The target is dTDP-4-dehydrorhamnose 3,5-epimerase.

Target sequence: MLKGIKIKPLKRHFDERGSFTEIMRIDWKDILDEDGFVQANLSISYPGIIRAWHRHLRGQTDYFICLNGAIKICAYDDETKELDEIISTGEEPKIVKIPGHYWHGFKAIGDKPAWLLYFVNRLYDYQNPDEERRPWNDETIIPKLINGKKDDSRVNKPWNWLAPPHK

Starting binder: SDDDASKLSKGQQAILLIITLLIAMANAGGDLPPGTELAVRIPKEEVTDEEWEEIKDFAKEKGLDEDFDDDSFLFRATAAFR

A model of the two together, with the target as the first chain:
Amino acid sequence: MLKGIKIKPLKRHFDERGSFTEIMRIDWKDILDEDGFVQANLSISYPGIIRAWHRHLRGQTDYFICLNGAIKICAYDDETKELDEIISTGEEPKIVKIPGHYWHGFKAIGDKPAWLLYFVNRLYDYQNPDEERRPWNDETIIPKLINGKKDDSRVNKPWNWLAPPHK
Amino acid sequence: SDDDASKLSKGQQAILLIITLLIAMANAGGDLPPGTELAVRIPKEEVTDEEWEEIKDFAKEKGLDEDFDDDSFLFRATAAFR
């Protein structure tokens, strides 16, 4: 997994009323950096919607939590050509820490709107956003390593968010 | 970078979590299964005494159900039936 990416599984507790999940705590030192977070965003995407590629070069880190539906998160190191895929769902919720300097994005997968709650450690500046962009279908994103593997059949091919599910 | 002015104290982060939970549940619109509870827990030892009192005052001001013990404040929101 790309250096600095961390995953913290969240615990869902079920009883006769439904489910209970703690979604974030200020003392979770195993996931949060010392500067914590300063902003929260809620993104609700219709099925199949892709929001990629973004990166942040002024110190922003993202903490992604899927509250409902499902997302495929991708992070790409443009220097090493390594790509990680991470699935997050409301049924198996997790916090995904994404260092901002990786190109990153997500696709809403499945048949429900995907609810992405994410925290960041830098305030969004509407006049001078810390956000670099590449098109979601940029054919120059060609991973040499996918999920730590060189033998993935998608290696050395343009990344395709629209590809059928990979086995 | 070097801009420490953008940081929040642990107490401010706690209040941000509570507000975030309220906004997320207000936007649910029936999309979450009924009876789904999402929660944030604020450990007393992670905040100053002044911050702790601010959190208590905030919860009281919003008329929120207190699940309050000696060591923490648990803030929960439940998806409504529709």
């Amino acid at each position: 997994m790309l250096k600095g990416i961390k995953i913290k599984p969240l615990k869902r507790h079920f009883d006769e009323r439904g489910s209970f999940t703690e979604i974030m705590r200020i003392d979770w030192k195993d996931i949060l950096d010392e500067d914590g977070f300063v902003q929260a965003n809620l993104s609700i995407s219709y099925p199949g919607i892709i929001r990629a590629w973004h990166r942040h070069l002024r110190g922003q880190t993202d903490y992604f939590i899927c509250l409902n539906g499902a997302i495929k998160i991708c992070a790409y190191d443009d220097e090493t050509k390594e790509l990680d895929e991470i699935i997050s769902t409301g049924e198996e919720p997790k916090i995904v820490k994404i260092p901002g300097h990786y190109w990153h994005g997500f696709k809403a997968i499945g048949d429900k709107p995907a609810w992405l709650l994410y925290f960041v450690n830098r305030l969004y500046d509407y006049q001078n956003p810390d956000e670099e962009r590449r098109p979601w279908n940029d054919e120059t994103i060609i991973p040499k390593l996918i999920n730590g593997k060189k033998d993935d059949s998608r290696v050395n091919k343009p990344w395709n968010w629209l590809a059928p599910p990979h086995k | 970078s070097d801009d420490d002015a953008s940081k929040l104290s642990k107490g401010q982060q706690a209040i941000l979590l509570i507000i975030t939970l309220l906004i997320a549940m207000a936007n649910a619109g029936g999309d979450l299964p009924p009876g789904t509870e999402l929660a944030v827990r604020i450990p007393k030892e992670e905040v100053t005494d002044e911050e702790w009192e601010e959190i208590k005052d905030f919860a009281k001001e919003k008329g929120l159900d207190e699940d309050f013990d000696d060591d923490s404040f648990l803030f929960r929101a439940t998806a409504a039936f529709r």

The structures here are computed, so every effect on binding is a prediction rather than a measurement.

What does A14L+L16E do in the binder's second helix? The model rates the design less likely to bind and cannot place it reliably. Binder Leu16 originally lies against target Phe37, Val38 and Gln39, while Ala14 only grazes target Ile26. Burying a charge in that largely greasy patch may be costly, though the bulkier Leu14 could also contribute.

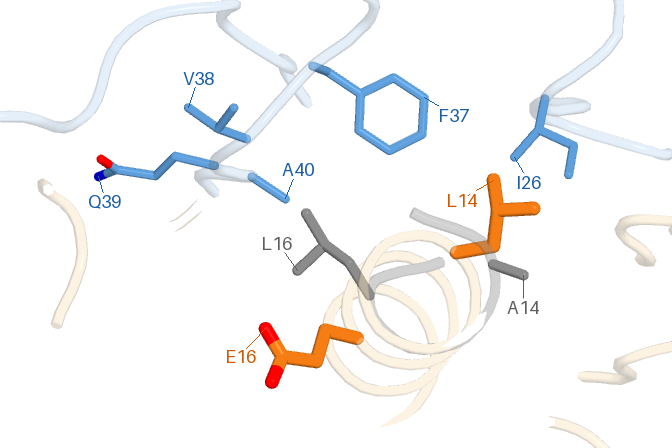
A14L+L16E laid onto the earlier pose near target Ile26, Phe37, Val38 and Gln39, with old side chains gray, new ones orange and target residues blue. Dashes in these pictures mark polar contacts in a single prediction; the text goes by what most predictions agree on, which may be fewer bonds.

How does the starting design fare with K7W+E37V+V40L? Binding becomes less likely in the model, with no dependable pose. Before the change, binder Lys7 rests on target Asp35, Glu37 pairs its backbone with target Ser19 and Thr21, and Val40 brushes target Ile23 and Met24. Any of the substitutions could be responsible.

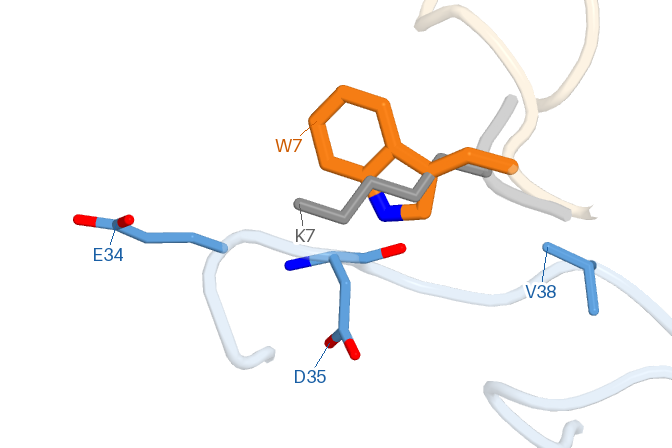
K7W beside target Glu34, Asp35 and Val38.

What about L32F+F81A, both in loops? This design is more likely to bind, by the model, and becomes the working design. Binder Leu32 packs only against target Asn68, whereas Phe32 also reaches Leu67 and Trp115, and binder Asn27 now meets Trp115 too. The broad ring plausibly covers this hydrophobic patch better. Position 81 has no lasting target contact, but its share cannot be separated.

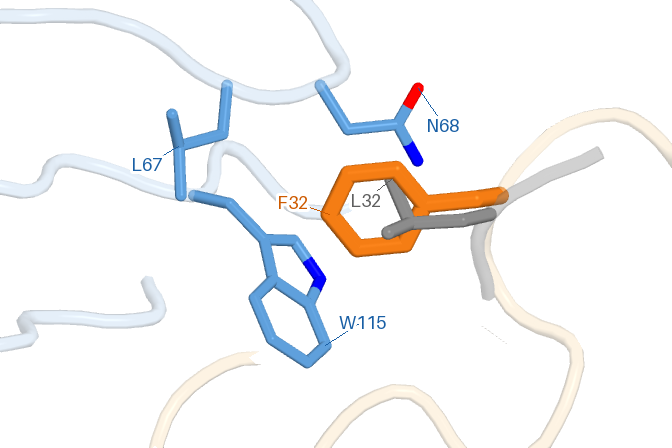
L32F with target Leu67, Asn68 and Trp115.

Can the second helix take L17Y? The model finds it less likely to bind. Binder Leu17 nestles against target Met24, Phe37 and Phe119, but Tyr17 holds no steady contact. Binder Lys10 also loses target Ile26, and Leu16 loses Phe37, despite a new backbone bond from Arg41 to target Met24. Tyrosine may be too large or polar for this site.

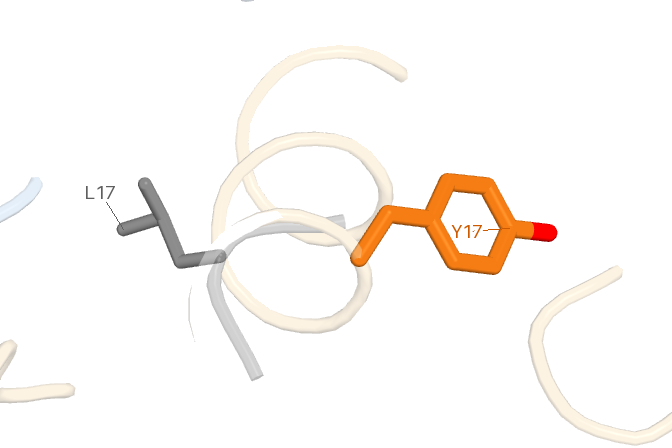
L17Y, with the old binder laid onto the new pose and no target residue near enough to draw.

Where does A24R+F32H+L38F lead? To a design far less likely to bind, by the model, and with an uncertain placement. Binder Ala24, Phe32 and Leu38 all border target Leu67 in the working design. Added charge, polarity and bulk may each disturb this hydrophobic cluster.

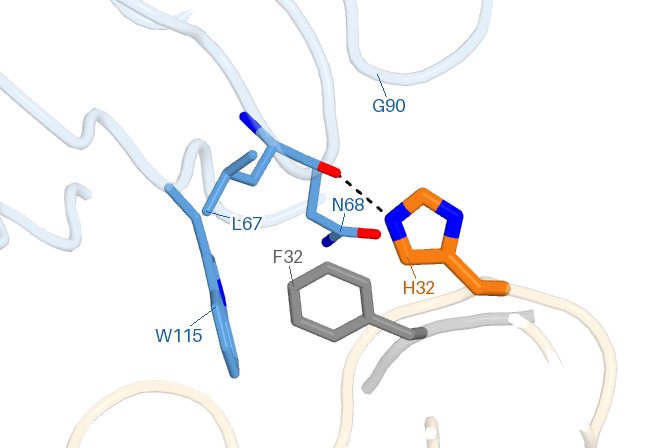
F32H near target Leu67, Asn68 and Trp115.

What happens with the loop substitution D31L? Predicted binding is less likely, and no clear pose emerges. Binder Asp31 packs against target Trp115 and hydrogen-bonds to Asn68 through its backbone. Leucine keeps those backbone atoms, so the contacts do not explain the loss; aspartate may help shape the loop.

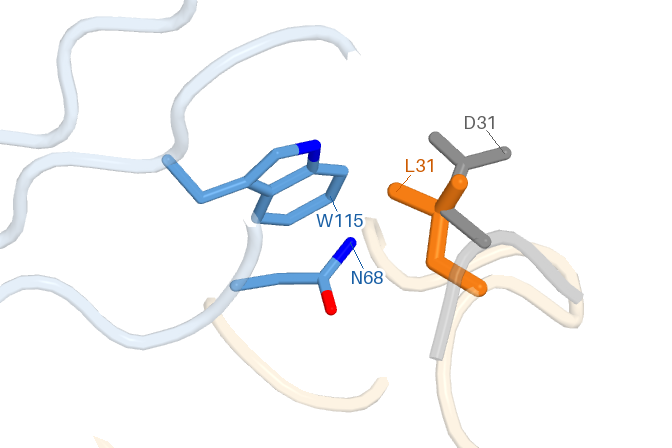
D31L beside target Asn68 and Trp115.

And its neighbor, with F32V? The model judges this design less likely to bind. Binder Val32 retains target Asn68 and Trp115 but no longer reaches Leu67. The backbone bond between binder Gly35 and target Ser19 disappears, and binder Lys10 approaches the like-charged target Lys29. Valine seems too short to span the patch.

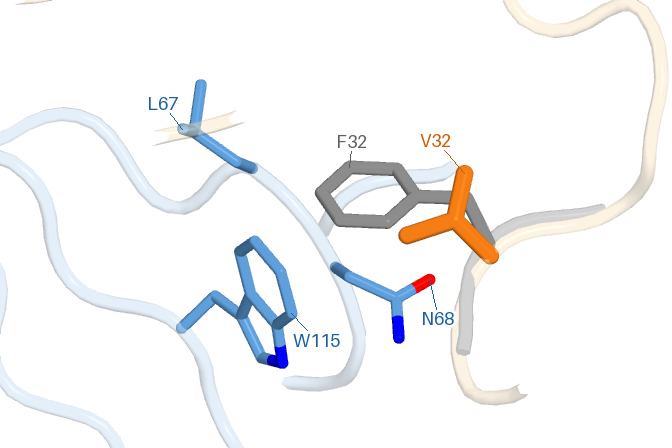
F32V with target Leu67, Asn68 and Trp115.

How do the loops respond to L8D+E46H? The chance of binding falls, by the model. Binder Leu8 leans on target Val38, a hydrophobic contact that Asp8 gives up. His46 stays against target Ile26 and Asp27, as Glu46 does. That points toward position 8, without isolating it.

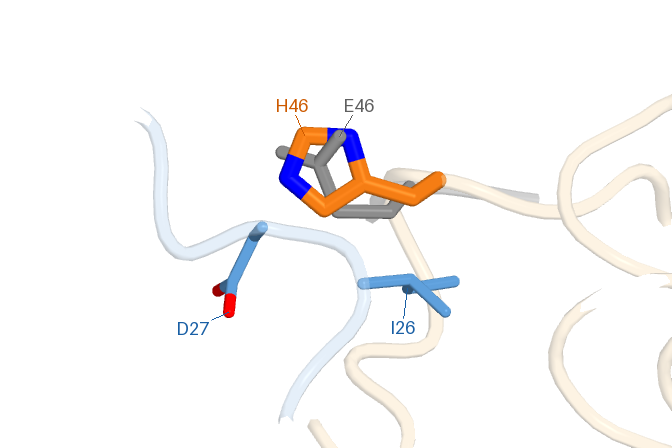
E46H next to target Ile26 and Asp27.

What comes of Q13S+A28F+I42R? Binding is far less likely in the model, which finds no trustworthy arrangement. In the working design, binder Gln13 packs on target Phe37, while Ala28 and Ile42 skim target Trp115 and Ile26, respectively. Lost packing, crowding and a misplaced charge are all possible causes.

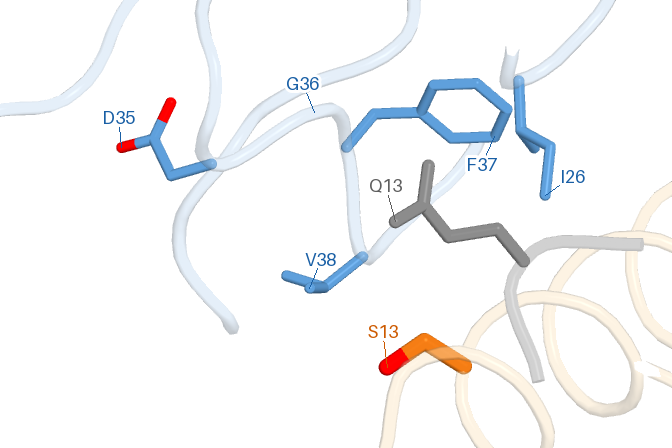
Q13S near target Ile26, Phe37 and Val38.

Does the loop substitution V47P matter? By the model, it makes the design far less likely to bind, and the pose becomes unreliable. Binder Val47 has only a glancing contact with target Ile26, too little to explain this. Proline restricts the backbone and may distort the loop.

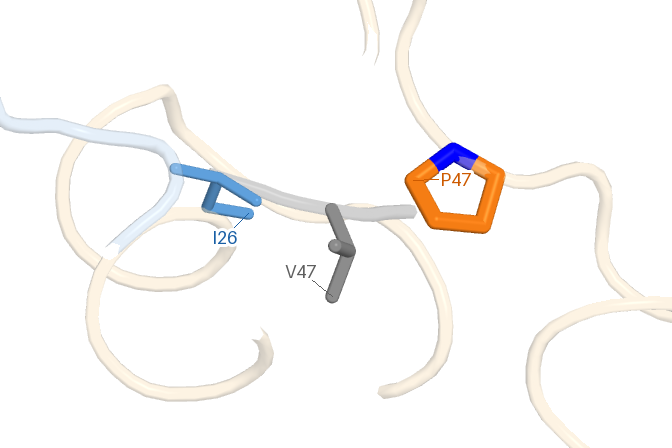
V47P laid onto the earlier pose beside target Ile26.

What is the effect of K10Y+E37F? The prediction is a design far less likely to bind, without a settled pose. Binder Lys10 packs on target Ile26 and hydrogen-bonds to its backbone, while Glu37 lies against target Phe20 in the strand pairing. Either new ring might disrupt its site.

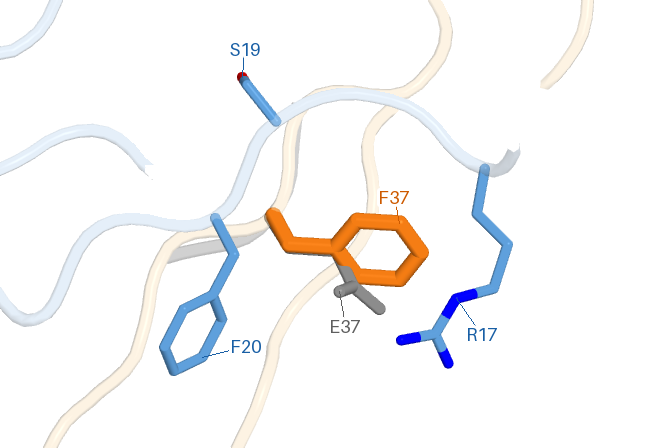
E37F near target Arg17, Ser19 and Phe20.

How does A24V play out in the second helix? The model makes it more likely to bind, and it joins the working design. Binder Ala24 scarcely reaches target Leu42, Leu67 and Trp115, whereas Val24 packs against them all. A little more hydrophobic bulk apparently fills a gap.

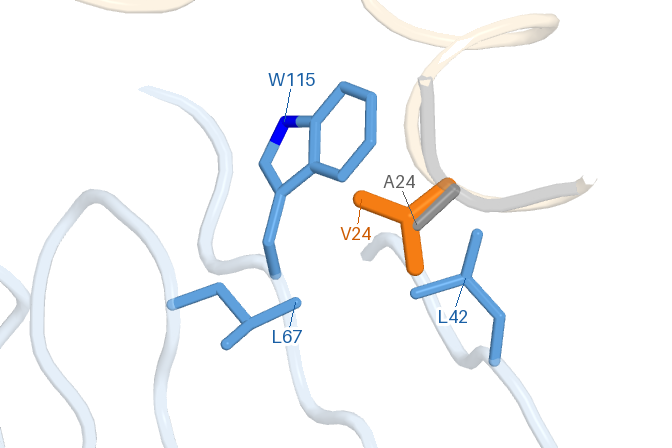
A24V among target Leu42, Leu67 and Trp115.

What does A39G+I55V change? Modeled binding is about as likely as before, so neither substitution is kept. Binder Gly39 gives up alanine's packing on target Phe20 and Glu22 but preserves the backbone bonds to Thr21 and Ile23. Position 55, in the third helix, has no regular target contact either way.

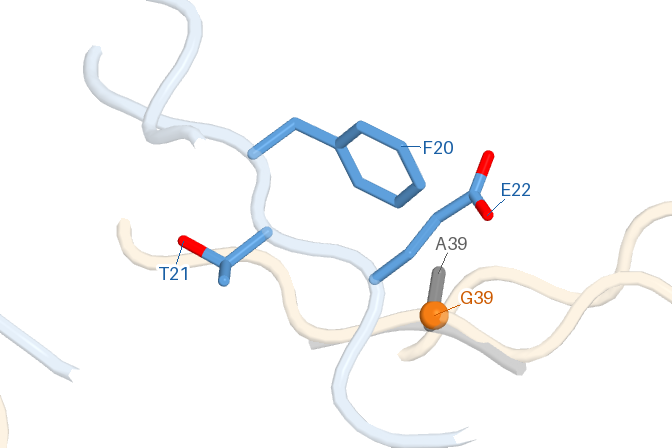
A39G beside target Phe20, Thr21 and Glu22.

And A39G alone? The predicted likelihood of binding is essentially unchanged, and the working design stays. The same packing goes and the same bonds remain, suggesting that the backbone does the work here.

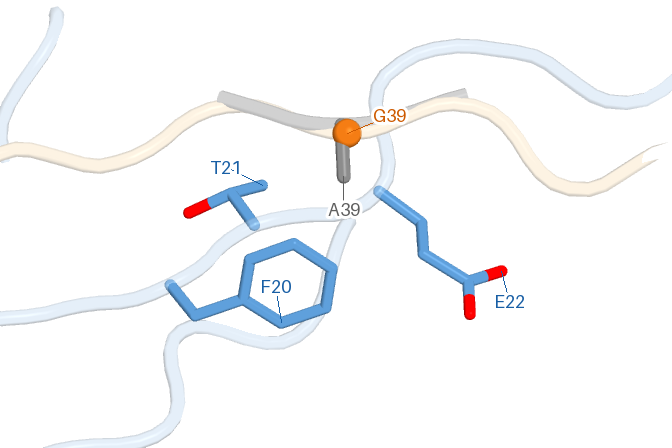
A39G on its own, with target Phe20, Thr21 and Glu22.

What follows from Q13L+R41E? The design is less likely to bind, by the model. Binder Leu13 keeps the contact with target Phe37. Arg41 forms a salt bridge with target Glu22 while sitting near Arg25; Glu41 reverses this, pairing with Arg25 but facing Glu22's like charge. Hydrogen bonds appear at target Met24 and Trp115, but binder Lys10 loses its bond to Ile26 and Ala39 its packing on Glu22. Neither substitution can be singled out.

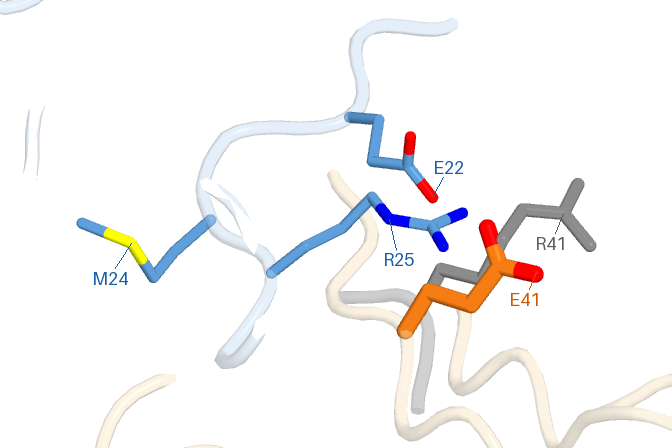
R41E with target Glu22, Met24 and Arg25.

How does F32Y+L38Q compare? The model considers binding far less likely. Binder Tyr32 still meets target Asn68 and Trp115, and Gln38 still meets Ile23, but both lose Leu67. Polar groups probably suit the surroundings of this leucine poorly.

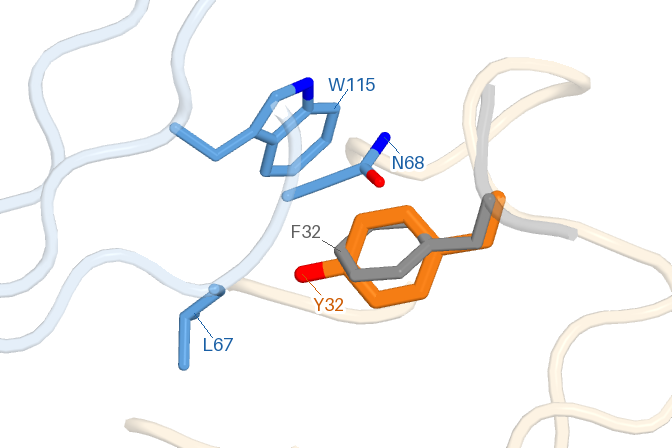
F32Y near target Leu67, Asn68 and Trp115.

What about I19T+N27L+A39G? Binding becomes more likely in the model, and all three are carried forward. Binder Leu27 replaces asparagine against target Trp115, where Ala28 now packs as well, while Thr19 makes no persistent target contact. Since A39G alone is neutral, a more hydrophobic partner for the tryptophan is a plausible explanation, though I19T may contribute.

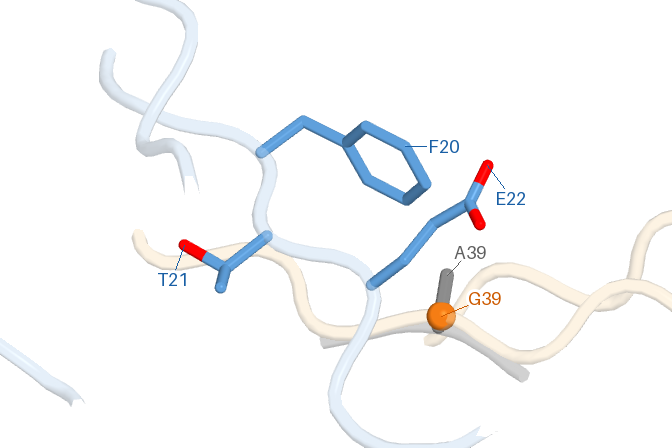
A39G with target Phe20, Thr21 and Glu22.

What does F75V+A80R bring? By the model, this design is more likely to bind, and both substitutions are kept. Neither binder position, in the second strand and the following loop, steadily touches the target before or after, so contacts leave the gain unexplained.

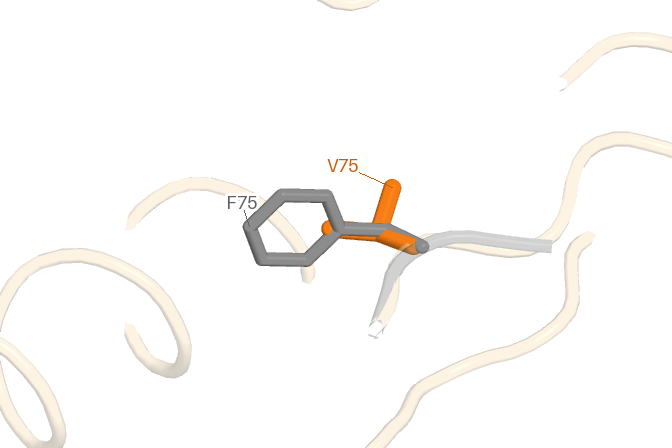
F75V, with no target residue close enough to show.

The best design combines I19T+A24V+N27L+L32F+A39G+F75V+A80R+F81A. It has a confidently predicted interface and is far more likely to bind than the start, by the model.

Final binder: SDDDASKLSKGQQAILLITTLLIVMALAGGDFPPGTELGVRIPKEEVTDEEWEEIKDFAKEKGLDEDFDDDSFLVRATARAR

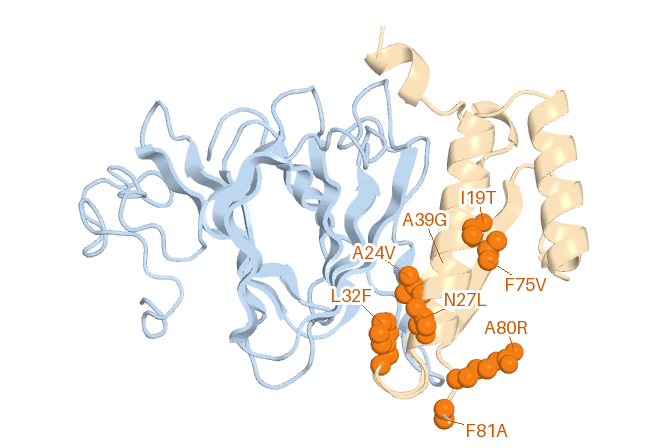
The final complex, with the target pale blue, the binder pale orange and the changed side chains as orange spheres.

The predictions favor hydrophobic cover for target Leu42, Leu67 and Trp115: valine at binder position 24, phenylalanine at 32, and probably leucine at 27 and 38. A second patch, around target Met24, Phe37, Val38 and Phe119, suits binder Leu17 and probably Leu8 and Leu16. Binder positions 35, 37 and 39 pair backbones with target Ser19, Thr21 and Ile23, with alanine or glycine serving about equally at 39. The favored designs also retain binder Lys10 against target Ile26, Asp31 beside Asn68, and Arg41 paired with Glu22.

The model argues against tyrosine at binder position 17, leucine at 31, valine at 32 and proline at 47. Less certainly, because such changes come only in combinations, it disfavors charged or polar side chains on either hydrophobic patch.